Interviewer: This site on an Aspergillus chitinase puts greasy helix side chains beside a strand bearing acidic groups, so a partner has to cover hydrocarbon without stranding charges or backbone hydrogen bonds. We begin with a 63-residue minibinder.

The target sequence is: MAATKRVVGYYADWTVYRNFTPTDLDAGLFTHINYAFADINPNGTVYLFDPWAATQMKFPGDLKSESGDNIYGCVKQLFLVKKKYRNLKLMLSIGGYSLSGNFTTPTSTRQGRKEFAASAVKLVQDLGFDGIDIDWEYPTENTQPDDMVQLLAETRSVS

The starting binder is: MAVKFHMKLSSEHADAGIEALKKVFALHKKYKGDEKKFKKEKDKLLKEYRKKYGDPFPLSVEV

Predicted structure:
Amino acid sequence: MAATKRVVGYYADWTVYRNFTPTDLDAGLFTHINYAFADINPNGTVYLFDPWAATQMKFPGDLKSESGDNIYGCVKQLFLVKKKYRNLKLMLSIGGYSLSGNFTTPTSTRQGRKEFAASAVKLVQDLGFDGIDIDWEYPTENTQPDDMVQLLAETRSVS
Amino acid sequence: MAVKFHMKLSSEHADAGIEALKKVFALHKKYKGDEKKFKKEKDKLLKEYRKKYGDPFPLSVEV
């Protein structure tokens, strides 16, 4: 049986300010969309870099009193895309080129890794995402390889 | 050498992905200073994991 090929696209939420919204994605081309990016506090807490763009900004068609829908922003717009393309998976992408420097300190301690895992899983659950993408560029010095392995194991155990 | 790692943790094969990541880091250490050899051995390793666990495999490594 032939394996299903993964085709990953990115939605970078800062592009909303240049009039590129989630509904502008050619979503039929992808199996997965990485939502870029979540950031990391020194204590390990994972959080949305731009919460206004991600969950608060209103778009045409958003209703003030939609039952059961307390999330707006680009995250809602991606959810609407996912409803149209039912096999599409939405991934929270943590790090990326500009934010990867913030991995080093929290991943070097057990407590930081635990906080990362708990907060990342909670954020994915709250946003209705399908999973977590760790985009660390680049964990190749000092204890970073071991720290990344331990981070992934901790996050897997909570999820 | 710039090595980018992506891991899909919701995959049923995520534990195999973590195992593979350990091996990729070992290859990186073994072949530091030889990017072409590291890439060749990393691609060979991940091809074996994709054969065993299916494609897509949760670990992706870009050199």

How should I read your answers?

Designer: All structures and effects on binding are computed, reflecting a prediction model's judgment of the interface rather than any measurement. Each variant is compared with the template, meaning the best design so far.

Interviewer: What does V3A/M7Y do?

Designer: Predicted affinity falls sharply. In the binder's first strand, Val3 only grazes the target, while Met7 rests on target Leu152. The variant has no reliable pose. A rigid tyrosine may fit poorly where flexible methionine sits, but the changes cannot be separated.

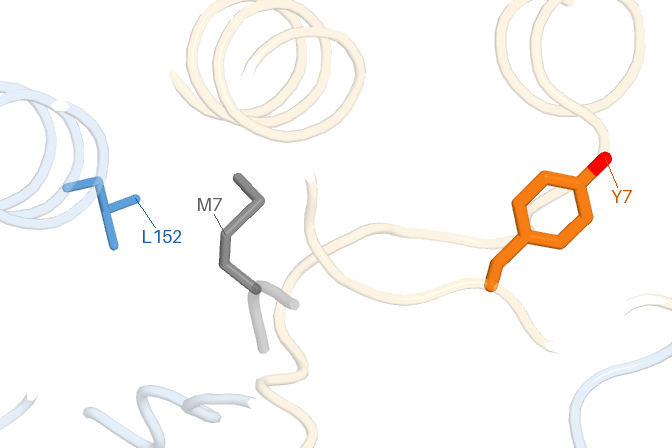
M7Y laid onto the earlier pose near target Leu152, with the old side chain gray, the new one orange and target residues blue. Only one of the repeated predictions is pictured each time, with dashes for its possible hydrogen bonds; a bond that most other predictions lack is treated as absent in the text.

Interviewer: And L9M/D55M?

Designer: It underperforms badly in silico. Binder Leu9, in a loop, packs against target Leu152 and Thr155 and pairs its backbone with Ile132. Binder Asp55, in another loop, pairs with target Thr4. Methionine could keep those backbone bonds, so they don't explain why the model can no longer place the binder.

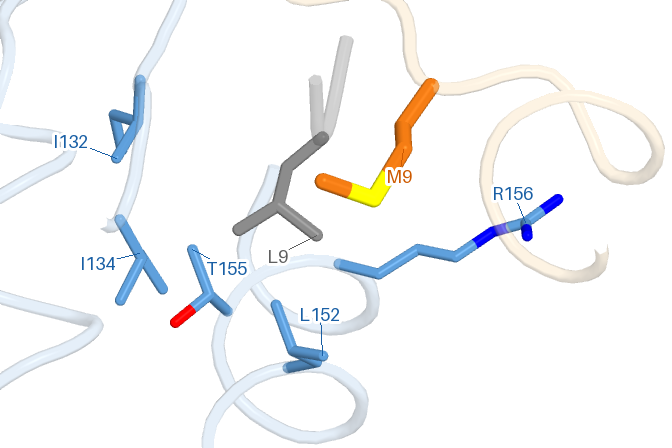
L9M with target Ile132, Leu152, Thr155 and Arg156.

Interviewer: How about F5E/S11Q?

Designer: The predicted effect is negative, and the pose becomes uncertain. The binder's strand residue Phe5 covers target Pro139 and Met148, and its loop residue Ser11 makes a backbone hydrogen bond to target Arg156. Putting a carboxylate against that nonpolar patch is a plausible cost.

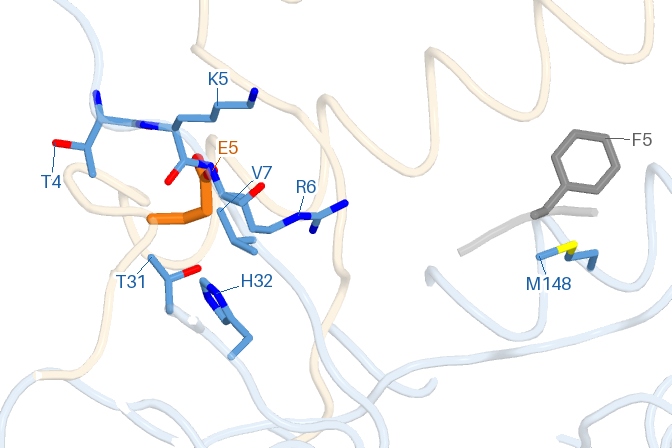
F5E laid onto the earlier pose, with target residues including Arg6, His32 and Met148.

Interviewer: What happens with M7A/F25V?

Designer: It is much less likely to bind, by the model. Phe25, on the binder's first helix, spans target Pro139, Pro145, Met148 and Val149. Shrinking both it and Met7 probably leaves too little hydrophobic contact, though there is no dependable structure to inspect.

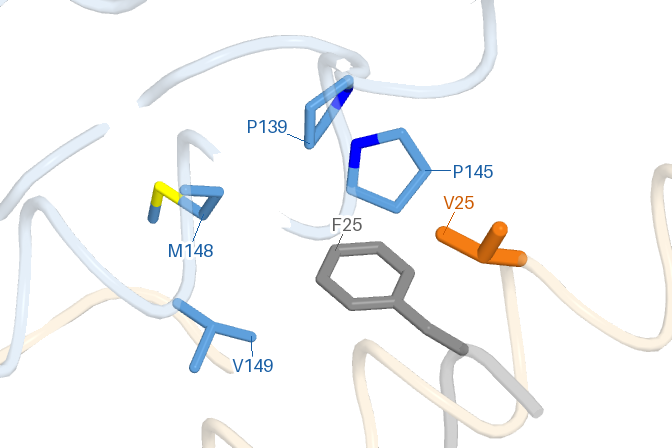
F25V with target Pro139, Pro145, Met148 and Val149.

Interviewer: And F5E/E12D?

Designer: This variant underperforms in silico, with no settled pose. Glu12, on the binder's helix, hardly reaches target Arg156, and aspartate keeps its charge. Since both F5E variants lose ground, suspicion falls on replacing the ring with an acid.

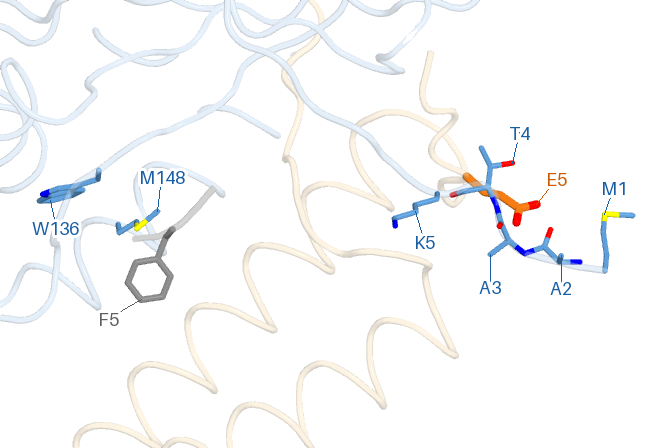
F5E laid onto the earlier pose, with target residues including Thr4, Trp136 and Met148.

Interviewer: What about L21Y/F25A?

Designer: We expect a far weaker binder. Leu21 sits a helical turn from Phe25, and both press on target Met148 and Val149. The model finds no convincing arrangement, suggesting that a polar-tipped ring at 21 does not make up for the ring removed at 25.

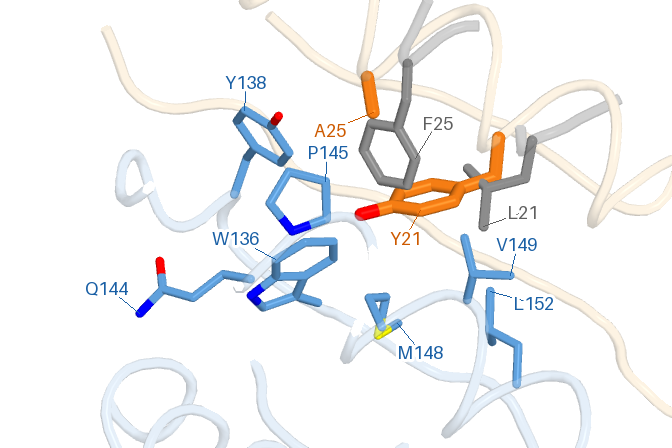
L21Y/F25A with target residues including Pro145, Met148, Val149 and Leu152.

Interviewer: How does K4N/S11Y fare?

Designer: Predicted affinity falls. The binder's strand residue Lys4 lies along target Glu137 and Tyr138. Asparagine gives up length and positive charge beside an acid, while tyrosine crowds more bulk into the loop near target Arg156. Either could matter, and no trustworthy pose emerges.

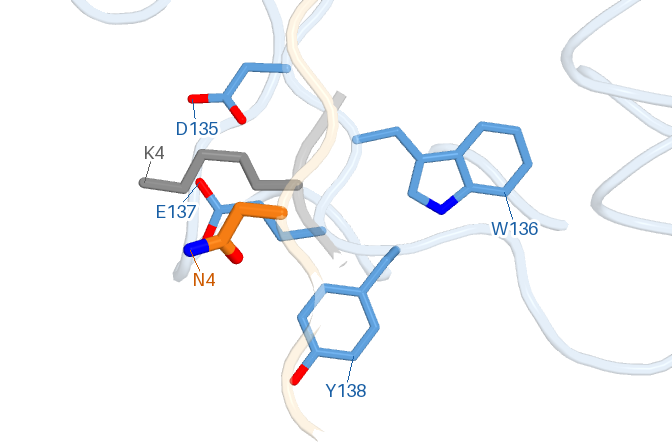
K4N with target Asp135, Trp136, Glu137 and Tyr138.

Interviewer: And L21F/P56V?

Designer: By the model, it is less likely to bind, and its placement is unclear. Phenylalanine keeps position 21 nonpolar but may be too broad against target Met148 and Val149. Valine also removes the backbone constraint of binder Pro56, a loop residue resting on target Arg6.

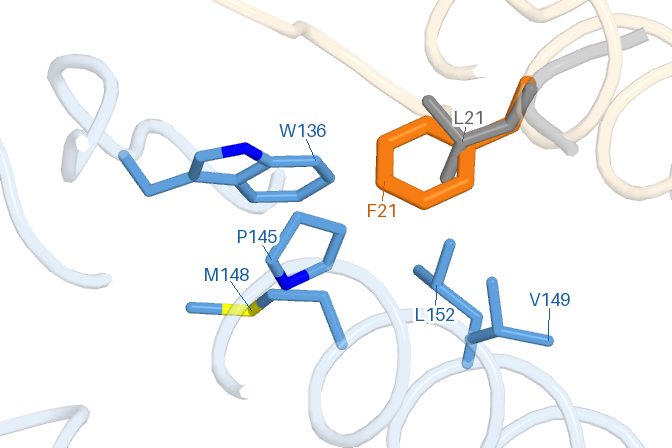
L21F with target residues including Met148, Val149 and Leu152.

Interviewer: What comes of F25L/S60N?

Designer: It is expected to be a weaker binder, without a reliable pose. Ser60, in the binder's second strand, only brushes target Arg6. The likelier cause is that leucine, though greasy, cannot cover the patch from target Pro139 to Val149 as phenylalanine does.

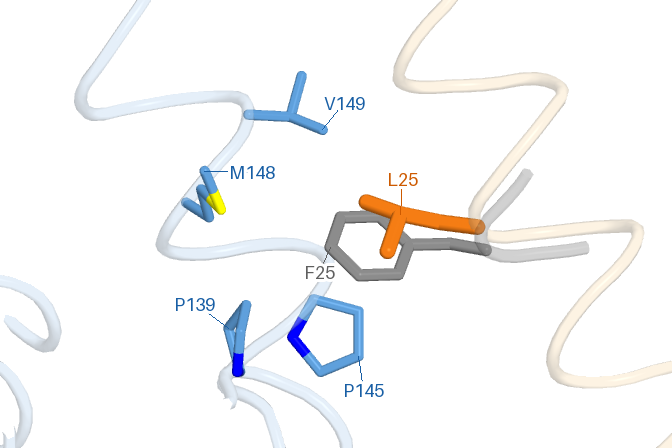
F25L with target Pro139, Pro145, Met148 and Val149.

Interviewer: And A14S/L21H?

Designer: The predicted effect is strongly negative. Both changes add polarity to the binder's helix, where Ala14 touches target Arg156 and Leu21 meets target Met148 and Val149. Burying histidine without a hydrogen-bond partner could be costly, but the complex is too uncertain to tell.

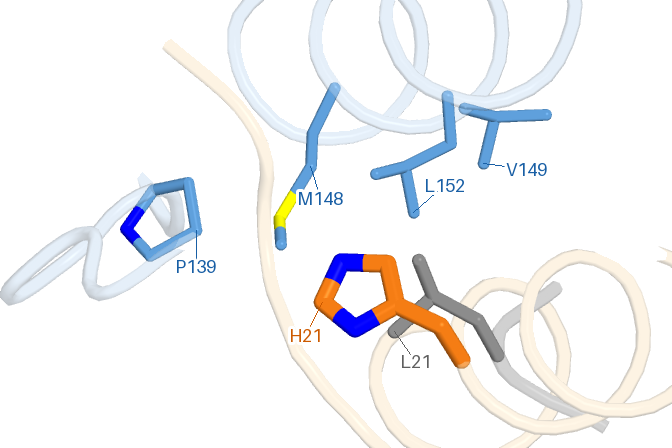
L21H laid onto the earlier pose, with target Pro139, Met148, Val149 and Leu152.

Interviewer: What does S10R/D55Q give?

Designer: Predicted affinity drops steeply, and the model cannot position the binder with confidence. Its loop residue Ser10 hydrogen-bonds to the backbone of target Asp130, a short-range contact that long arginine may not reproduce. Glutamine also removes the charge at binder position 55, beside target Thr4.

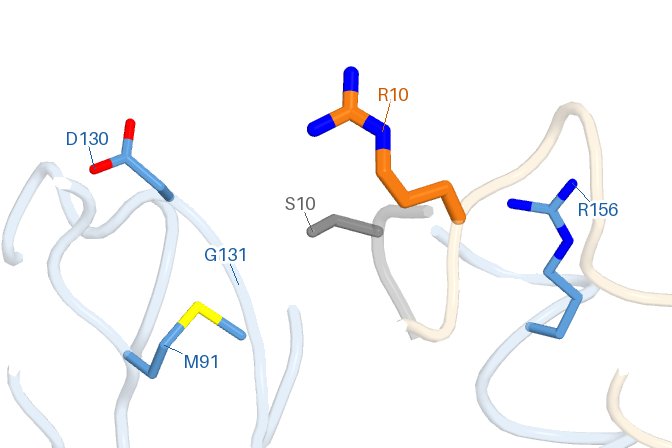
S10R laid onto the earlier pose, with target Met91, Asp130, Gly131 and Arg156.

Interviewer: How about A2S/H13D?

Designer: It outperforms the template by a wide margin in silico and replaces it. Ala2, in the binder's strand, touches target Tyr138, and serine there also reaches Glu137. Position 13, on the binder's helix, makes no lasting target contact as histidine or aspartate.

The pose also shifts. Binder Val3 gains a backbone hydrogen bond with target Trp136 and packs on Pro139, and binder Met1 reaches target Thr140. Binder Lys4 leaves target Glu137, while binder Phe5 leaves target Pro139 and Met148. The strand appears to slide into a better pairing, though the contacts don't reveal which change prompts it.

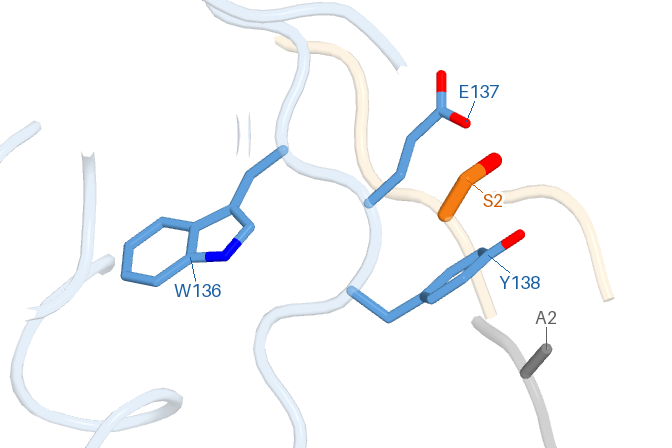
A2S, with the old binder laid onto the new pose beside target Trp136, Glu137 and Tyr138.

Interviewer: From that template, what does M1L/S11Y do?

Designer: It is expected to be a much weaker binder. Leucine at the binder's tip keeps the contact with target Thr140. Tyr11 packs on target Arg156 and Ser159 but lacks the backbone hydrogen bond Ser11 makes to Arg156. That loss may matter, and S11Y also appears in an earlier weaker variant, though never alone.

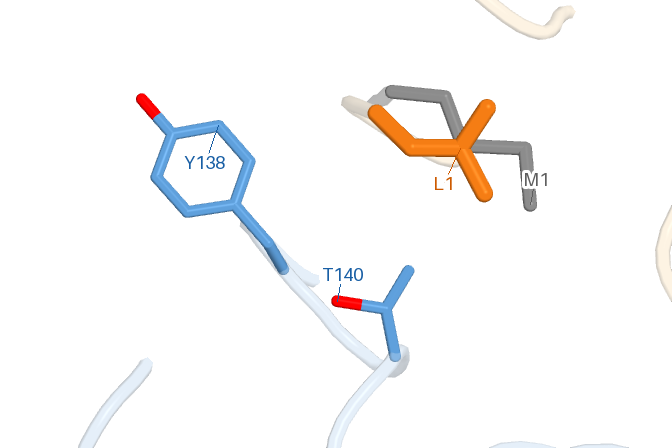
M1L with target Tyr138 and Thr140.

Interviewer: And K8L/L21M?

Designer: The predicted effect is negative. In this pose the binder's strand residue Lys8 only skims target His32, Asp130 and Gly131, whereas leucine packs on Lys89, Met91 and Asp130. Binder Met21 keeps target Met148 and Val149 and adds Leu152. Packing grows, so the contacts don't account for the decline.

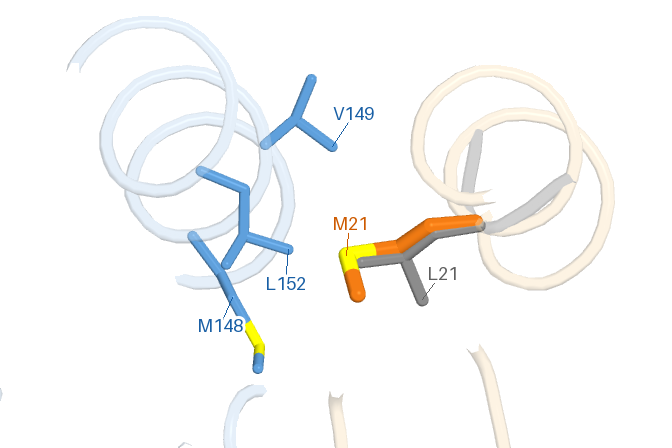
L21M with target Met148, Val149 and Leu152.

Interviewer: What about K8L/D55L?

Designer: Predicted affinity rises, and this becomes the template. Binder Leu8 again meets target Lys89, Met91 and Asp130, plausibly suiting the methionine and avoiding a lysine beside a lysine. Binder Asp55 now scarcely touches target Thr4, while Leu55 lies against Lys5, whose long stem offers hydrocarbon. With K8L common to both variants, the difference suggests that Leu55 helps, Met21 hurts, or both.

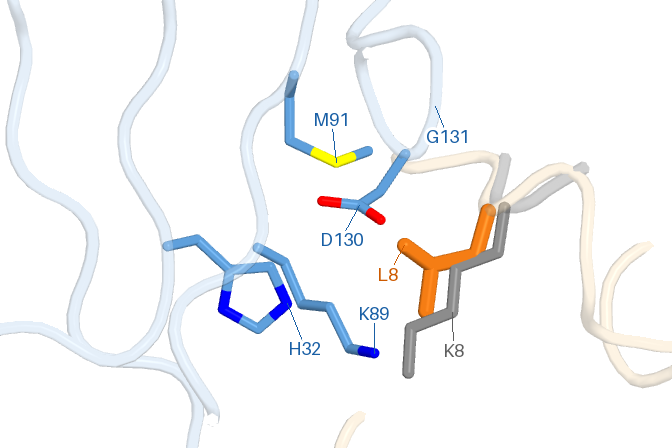
K8L with target His32, Lys89, Met91, Asp130 and Gly131.

Interviewer: And H6K/L9F?

Designer: Predicted affinity is essentially unchanged, so the template stays. The binder's strand residue His6 hydrogen-bonds to target Asp133 and packs on Arg6, His32 and Met91. Lysine keeps Met91, forms a salt bridge with Asp133 and bonds to Asn34, but loses the other packing. Binder Phe9 retains leucine's contacts with target Val121, Val124 and Ser159 and its backbone bond to Asp130, adding Gly131 and Ile132. Both changes may be tolerated, or their effects may cancel.

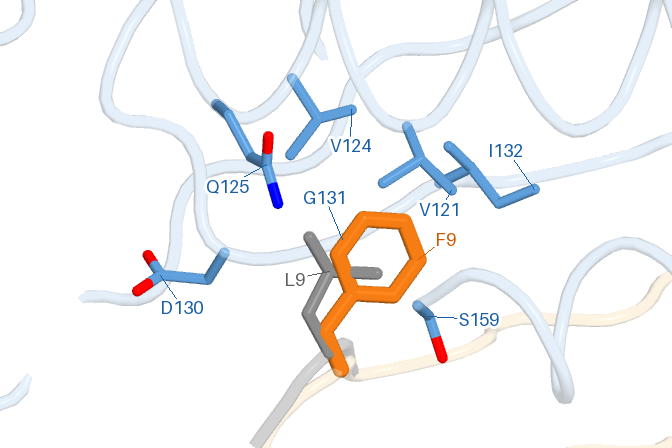
L9F with target residues including Val121, Val124, Ile132 and Ser159.

Interviewer: Which design comes out best overall?

Designer: The one carrying A2S/K8L/H13D/D55L. It far outperforms the start in silico, and its interface is predicted with confidence.

Its sequence is: MSVKFHMLLSSEDADAGIEALKKVFALHKKYKGDEKKFKKEKDKLLKEYRKKYGLPFPLSVEV

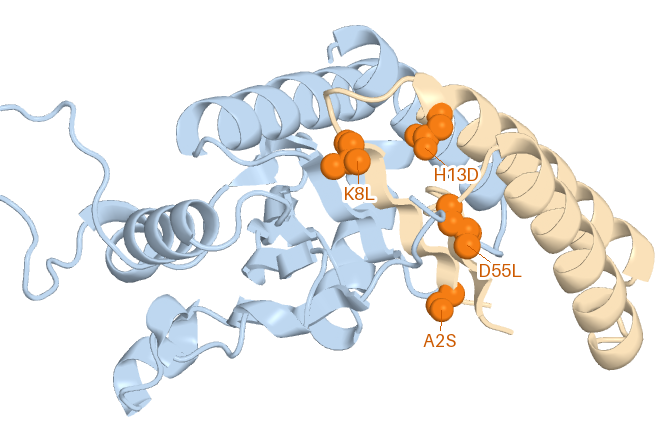
The whole final complex, with the target pale blue, the binder pale orange and side chains that differ from the start as orange spheres.

Interviewer: So what does this target want from a binder?

Designer: The predictions favor a strand paired along the target's own, with binder Val3, Phe5, Met7 and Leu9 making backbone bonds to target Trp136, Ile134, Ile132 and Asp130, respectively. Their nonpolar side chains cover target Pro139, Met148, Leu152, Val121 and Val124. Between them, binder Lys4 and a hydrogen-bond donor at 6 answer target Asp135 and Asp133.

On the binder's helix, the model favors Ile18, Leu21 and a full aromatic ring at 25 against the target's greasy stretch from Pro145 to Leu152, with binder Asp15 forming a salt bridge to target Arg156. The best design also has Ser2 and Asp13, which arrive together with the shifted pose, and leucines at 8 and 55.

The predictions argue against an acid at binder position 5, a smaller residue at 25, replacing Leu21, and bulk at 10 or 11. Those warnings all come from paired changes, mostly in the starting pose, so they are tentative. Extra packing alone does not guarantee higher predicted affinity.